A minibinder for a Clonostachys AA1-like domain-containing protein

The target is an AA1-like domain-containing protein from Clonostachys, or possibly one domain of it: MRFATIAASVSVFVAGTQAAGPSARNDPHISDFRLWGSPTCSGTQNYGIWTILQSDTDKCTSLHLNDPTGPSVYGIGLGDISDNFKLFVFVEDDCYGEPIQATLGGCDAAESEWKSFIVRQ

The starting design is a minibinder of 66 residues: MSEKLKKALEEFLERYPSMSPEERSEESRKFLEENGLSTRYIFDPDAPITAAMKLALARYIINQAQ

In silico complex, binder last:
């Protein structure tokens, strides 16, 4: 069994526009965003909060919440992001295709489903 | 997912609804850390828990354990 990353899960403390987690001095908090099973970023399909530290940036990351029969992410709610960083979301795996920049404080809906993301400057 | 981790997840999910939002945040991080898992993704503590949320967390854990 391998663990790729240890991270503070802190976006739940501050579900709004503020950084939600403990930051190590050497790995600053960059972003929090919510995953939704609805394209309106509302209702009971709030799947949770993803926290991005600086060590997680520039790394394409899969939204592995899905399998063919499992829940799909249709909305991304960007709650917080540090200046000079952007969250890009993709409807294809491995950050292929057109990057869609998530809107701070908004809801970014996909007709198919969001499958990958990258946070970068 | 190992049987030990699966049982731990089930026990955590049983306790979760009785927690306050502040407890939910802290206990979610503790659960993941105690099991050597990344804490980047956890439930929104203000959201009601559903079967879909439980499946999403289980998938997150399975993907990390590989």
């Amino acid at each position: 069994m391998r663990f790729a990353t240890i991270a503070a899960s802190v976006s739940v403390f501050v579900a709004g526009t503020q950084a939600a987690g403990p930051s190590a001095r050497n790995d600053p908090h960059i972003s929090d965003f919510r995953l939704w099973g609805s394209p309106t970023c509302s209702g009971t399909q709030n799947y949770g909060i993803w926290t991005i530290l600086q060590s997680d940036t520039d790394k394409c990351t899969s939204l592995h919440l899905n399998d063919p029969t499992g829940p799909s992410v249709y909305g991304i709610g960007l709650g917080d992001i540090s200046d000079n960083f952007k969250l890009f979301v993709f409807v294809e795996d491995d950050c292929y295709g057109e990057p869609i920049q998530a809107t701070l404080g908004g809801c970014d809906a996909a007709e198919s489903e969001w499958k990958s993301f990258i946070v970068r400057q | 997912m190992s049987e030990k981790l699966k049982k731990a997840l089930e026990e955590f999910l049983e306790r979760y609804p009785s927690m306050s939002p502040e407890e939910r945040s802290e206990e979610s991080r503790k659960f993941l850390e105690e099991n050597g898992l990344s804490t980047r993704y956890i439930f929104d503590p203000d959201a009601p828990i559903t079967a879909a949320m439980k499946l999403a967390l289980a998938r997150y854990i399975i993907n990390q354990a590989q």

The site centres on a target strand running from Tyr47 through Gly48, Ile49 and Trp50 to Thr51. Around it the target offers hydrophobic side chains such as Leu35 and Leu65, the positive Arg34, and the negative Asp56 and Asp67. The binder lays a loop, including Arg40 through Asp44, along this strand, while its third helix reaches toward the target loop holding Leu65 and Pro71.

All the structures and shifts in binding here come from computation, not from experiment. Each design is made from the best one so far, the baseline, and compared with it.

What happens if we give the starting binder I42Q+L55K? The modelled interaction gets stronger, and both changes enter the baseline. In the binder's loop, Gln42 keeps the backbone hydrogen bond that isoleucine makes with target Ile49. In the third helix, Leu55 rests against target Pro71, whereas lysine finds no lasting partner. The binder shifts, and its Tyr41 loses touch with target Leu35. These contacts do not explain the gain, and neither change can be credited alone.

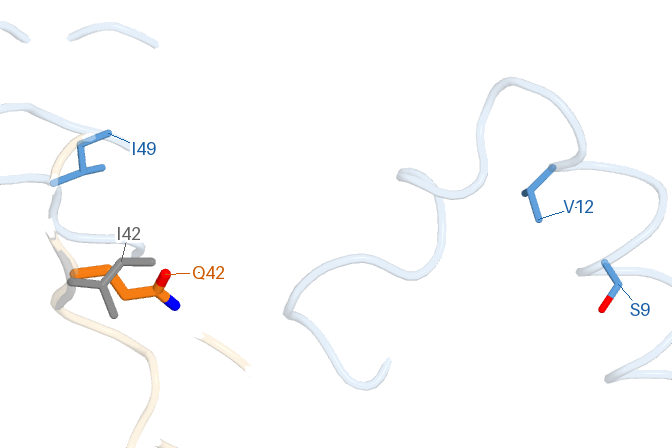
I42Q beside target Ser9, Val12 and Ile49, with the old side chain in gray, the new one in orange and target residues in blue. Only one of the repeated predictions is pictured each time, with dashes for its possible hydrogen bonds; the text goes by what most predictions agree on, which may be fewer bonds.

How about N63R, near the end of the third helix? This is expected to hurt. Binder Asn63 only grazes target Leu65 and Asn66, while arginine hydrogen-bonds to the backbone of both, and further contacts appear elsewhere. Perhaps pinning down a long, charged side chain costs more than those bonds return; the contacts themselves offer no reason for the loss.

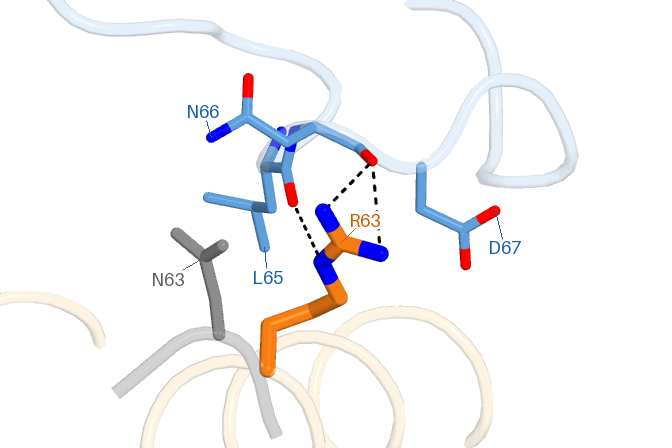
N63R beside target Leu65, Asn66 and Asp67.

Suppose we combine that with a loop change, as Y41N+N63R? The modelled interface deteriorates sharply. Binder Tyr41 lies against target Tyr47, Gly48 and Trp50 and hydrogen-bonds to the Tyr47 backbone, but the new design cannot be placed reliably. Since N63R alone does less harm, losing the aromatic ring probably adds to the damage.

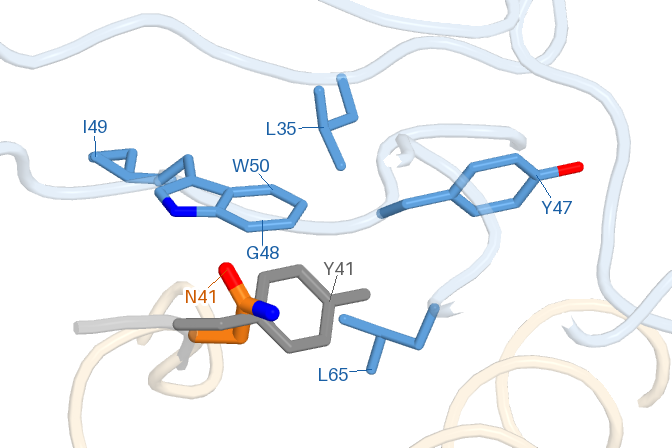
Y41N among target Leu35, Tyr47, Trp50 and Leu65.

What would you expect from F43M, in the same loop? It is predicted to be beneficial, and Met43 joins the baseline. Both phenylalanine and methionine merely brush target Gly48, and binder Ala56 loses its contact with target Pro71. A flexible side chain may suit the loop better, though the contacts leave the gain unexplained.

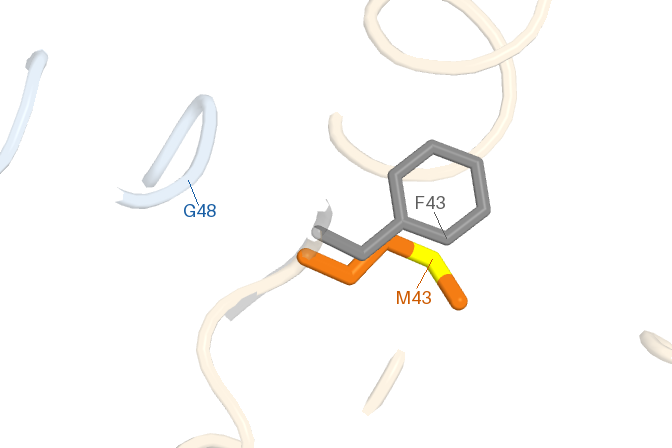
F43M next to target Gly48.

And M53D, early in the third helix? The modelled interaction gets much weaker. Binder Met53 makes only light contact with target Asn46 and Gly48, yet with aspartate no dependable arrangement emerges. One possibility is that a charge is costly in this partly sheltered spot.

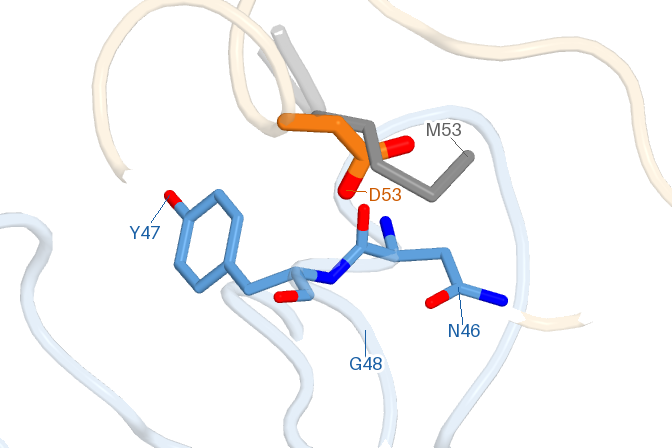
M53D laid onto the earlier pose, near target Asn46, Tyr47 and Gly48.

Where does R40L+N63M take us? To a large deterioration of the modelled interface. In the baseline, binder Arg40 forms a salt bridge with target Asp56, lies against Trp50 and Leu53, and pairs its backbone with Thr51. Binder Asn63 hardly reaches the target. The new design has no trustworthy placement. Losing the arginine is the likelier cause, but this pair cannot establish that.

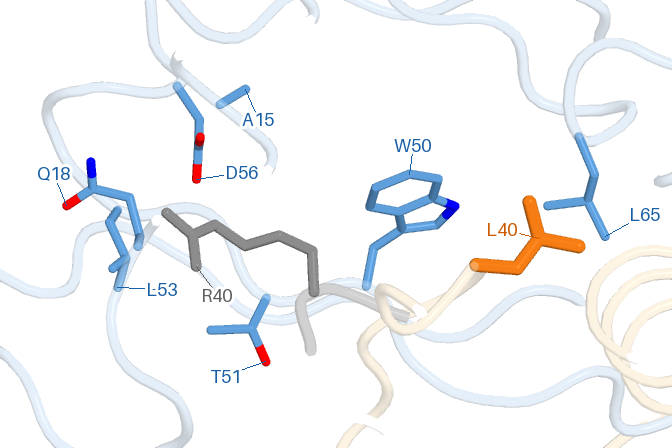
R40L laid onto the earlier pose, with target Trp50, Thr51, Leu53 and Asp56.

What does D44V do in the binding loop? It is predicted to be strongly deleterious. Binder Asp44 makes a salt bridge with target Arg34 and a hydrogen bond with Asn46. Valine's side chain can supply neither, which plausibly explains why the binder's position becomes uncertain.

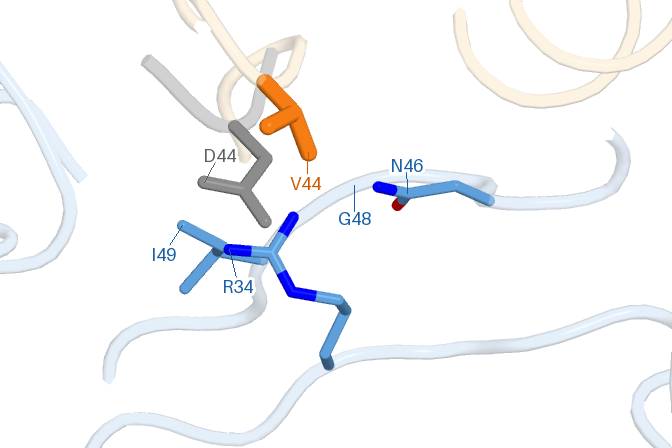
D44V beside target Arg34, Asn46, Gly48 and Ile49.

How does the loop take M43V? This change is expected to hurt a great deal. Methionine's light touch on target Gly48 disappears, and the binder moves. Some contacts form elsewhere, but binder Arg40 leaves target Trp50, and binder Asp46 loses a salt bridge with target Arg34. Valine branches close to the backbone and may reshape the loop.

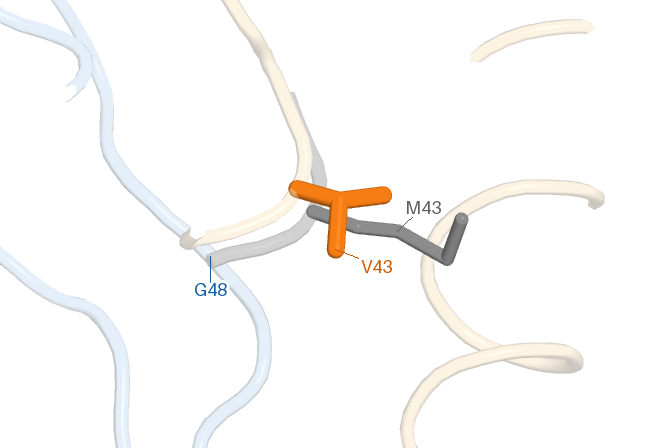
M43V near target Gly48, with the old binder laid onto the new pose.

What about Y60I, in the third helix? The modelled interaction becomes far weaker. Binder Tyr60 leans on target Leu65, and with isoleucine there is no convincing model of the complex. Hydrophobicity alone seems insufficient here, perhaps because the reach or flat shape of the ring matters.

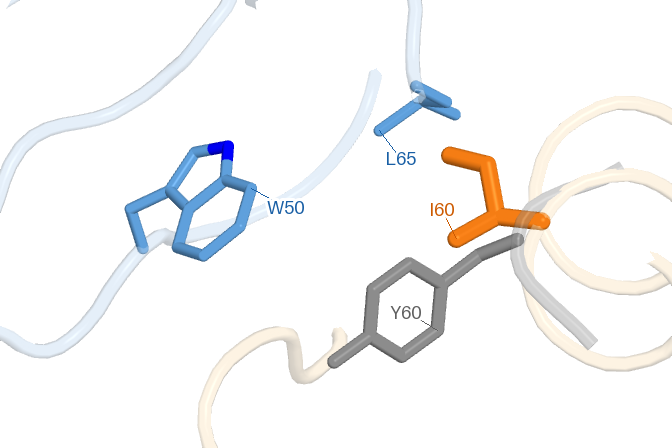
Y60I laid onto the earlier pose, beside target Trp50 and Leu65.

What if Y41F takes a single hydroxyl off the loop? The modelled interface improves, and Phe41 is carried into the baseline. The hydrogen bond to the backbone of target Tyr47 goes, but the ring keeps target Leu35, Tyr47, Gly48 and Trp50 and adds Ile49 and Leu65. Elsewhere the third helix gains contacts with target Gln45 and Asn46, while some with Arg34 are lost. This largely hydrophobic patch appears to reward a well-seated ring more than a hydrogen bond.

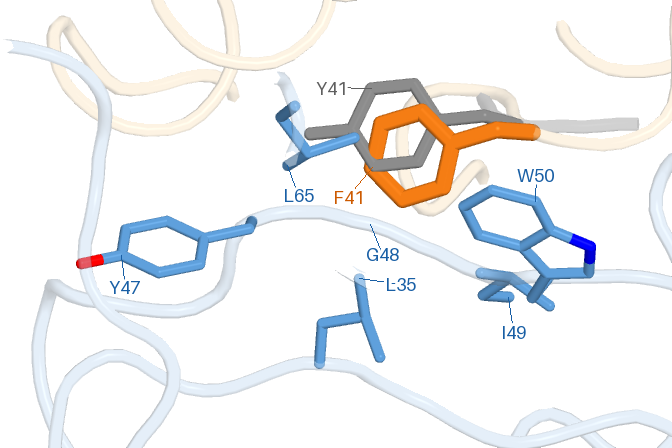
Y41F among target Leu35, Tyr47, Gly48, Ile49, Trp50 and Leu65.

How do two more phenylalanines fare, in R29F+R40F? Together they are predicted to be highly deleterious. In the second helix, binder Arg29 has no regular partner, and its replacement meets target Pro22 as the binder shifts. Phe40 retains the backbone bond to target Thr51 but gives up arginine's salt bridges with Asp27 and Asp56 and its packing against Trp50 and Leu53. Those losses could explain the result, although the two changes are not separated.

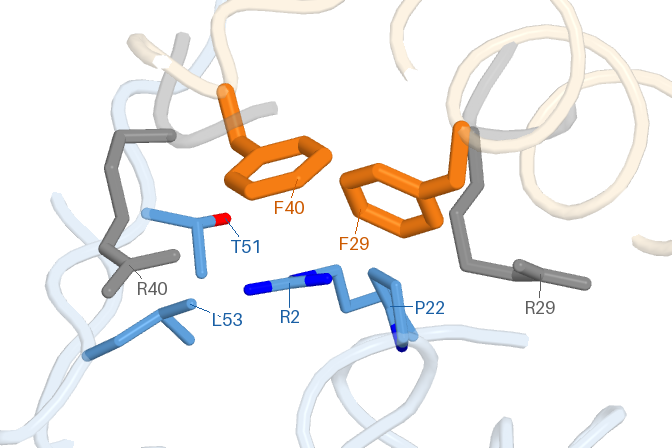
R29F+R40F with target Arg2, Pro22, Thr51 and Leu53, the old binder laid onto the new pose.

What follows from S25F, in the second helix? It is predicted to be neutral, so the baseline keeps serine. Binder Ser25 makes no consistent contact, and phenylalanine just skims target Thr51. The binder's loop regains contacts with target Arg34 and loses one with Ile49. A large side chain at the edge of the site seems to add little.

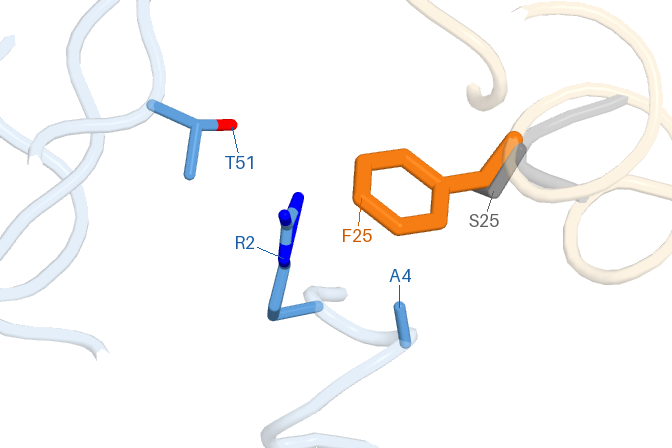
S25F near target Arg2, Ala4 and Thr51, the old binder laid onto the new pose.

And if we make R40A by itself? The modelled interaction gets weaker. Alanine preserves the backbone bond with target Thr51 and still touches Trp50, but the salt bridges to Asp27 and Asp56 vanish, as does the contact with Leu53. This single change shows that the arginine side chain contributes, probably through both its charge and its length.

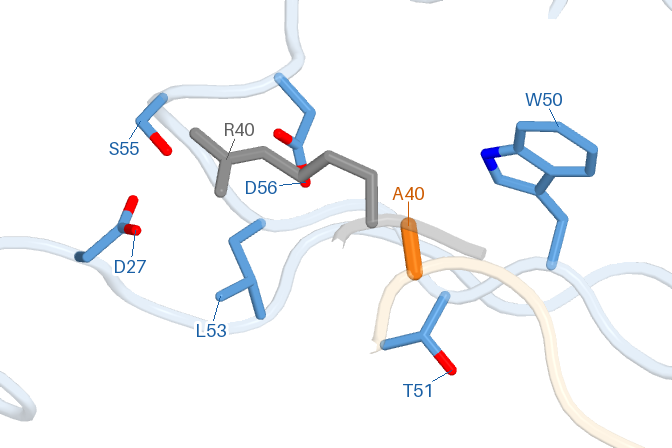
R40A with target Asp27, Trp50, Thr51, Leu53 and Asp56.

What do you make of R59M, in the third helix? The modelled interaction stays about as strong, and the change is not kept. Binder Arg59 forms a salt bridge with target Asp67 and lies against Leu65 and Pro71, while methionine settles on target Gly70 and Pro71. Nonpolar packing may make up for the lost bridge, or that bridge may be worth little.

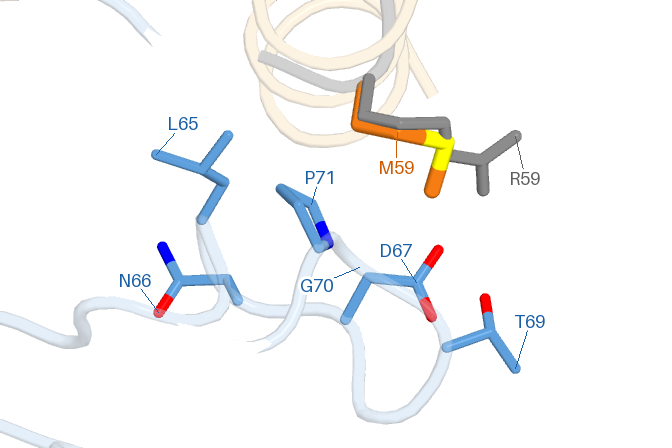
R59M beside target Leu65, Asp67, Gly70 and Pro71.

How does S25F+M43N turn out? The modelled interface deteriorates severely. Binder Ser25 has no stable partner and Met43 only grazes target Gly48, yet the new design cannot be positioned with any assurance. Because S25F alone is neutral, suspicion falls on Asn43. Like valine, it is shorter than methionine and may support the loop poorly.

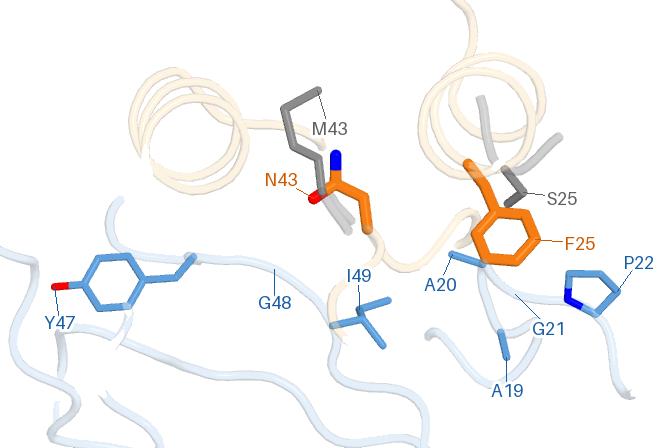
S25F+M43N laid onto the earlier pose, near target Pro22, Tyr47, Gly48 and Ile49.

What happens in the loop with D44L? It is expected to hurt. Leucine fits against target Arg34, Asn46, Gly48 and Ile49, but lacks aspartate's salt bridge to Arg34 and hydrogen bond to Asn46. Binder Met53 also loses contact with that asparagine. Filling the space apparently does not replace the polar pairing.

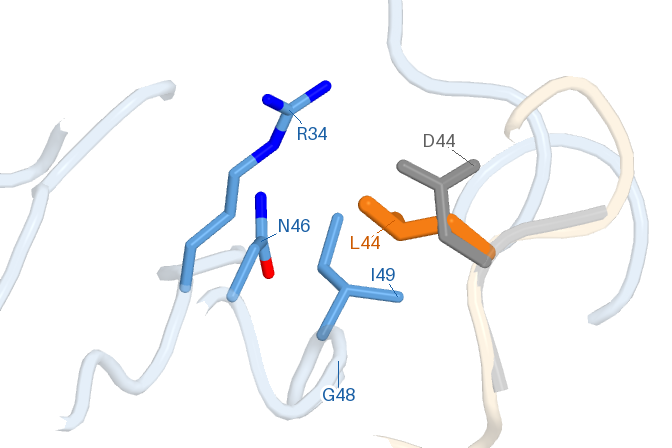
D44L with target Arg34, Asn46, Gly48 and Ile49, the old binder laid onto the new pose.

And an aromatic ring there, with D44Y? The modelled interaction gets far weaker, and no reliable complex emerges. Tyrosine can form hydrogen bonds, but it lacks aspartate's charge for target Arg34 and may be too bulky beside Asn46. Every replacement tried here removes that charge, and every one fares worse.

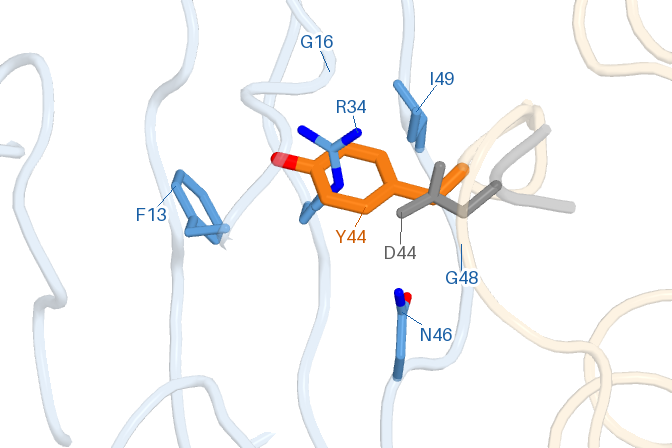
D44Y laid onto the earlier pose, near target Arg34, Asn46, Gly48 and Ile49.

What of R29L+K55I, in the second and third helices? The pair is predicted to be deleterious. Binder position 29 has no persistent target contact before or after, and isoleucine loses the faint contact of Lys55 with target Thr69. So small a difference explains little. Replacing exposed charges with hydrophobic groups may be unfavorable, but we cannot assign the loss to either change.

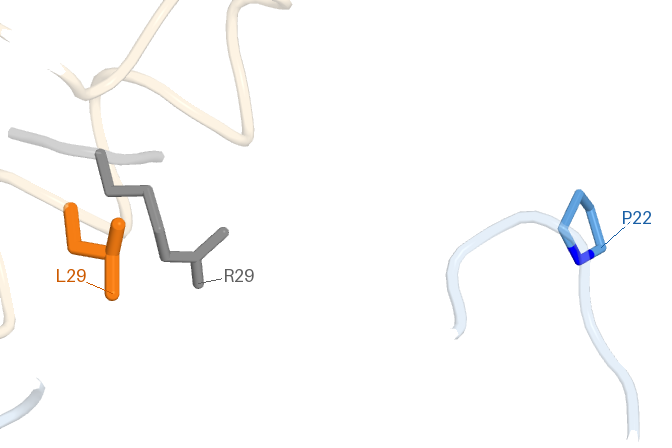
R29L with target Pro22.

The best design of the series therefore carries Y41F+I42Q+F43M+L55K: MSEKLKKALEEFLERYPSMSPEERSEESRKFLEENGLSTRFQMDPDAPITAAMKKALARYIINQAQ

Its interface is modelled with confidence, and its predicted interaction is far stronger than that of the starting design.

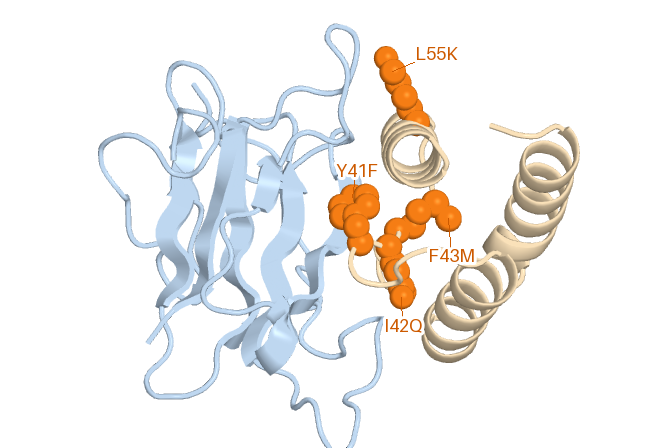
The whole final complex, with the target in pale blue, the binder in pale orange and the side chains that differ from the start as orange spheres.

So what does this target want from a binder? The predictions favor a loop that pairs with the target strand, through backbone bonds from binder position 40 to Thr51 and from position 42 to Ile49. On that loop they favor arginine at 40, reaching target Asp27 and Asp56; an aromatic ring at 41, preferably phenylalanine, in the patch around target Leu35, Tyr47 and Trp50; and aspartate at 44, facing target Arg34 and Asn46. Methionine is the best residue tried at 43, despite its scant contact.

In the binder's third helix, the predictions favor keeping Met53 by target Asn46 and Tyr60 by target Trp50, while the small Ala52 and Ala56 sit against target Tyr47. Binder position 59 accepts arginine or methionine, and Gln42 and Lys55 are supported only as a pair.

The predictions argue against removing the binder's charges at 40 or 44, and against valine or asparagine at 43, aspartate at 53, isoleucine at 60 and arginine at 63. Extra contacts at the rim bring no expected benefit in these designs, which do best when charge and shape are matched along the central strand.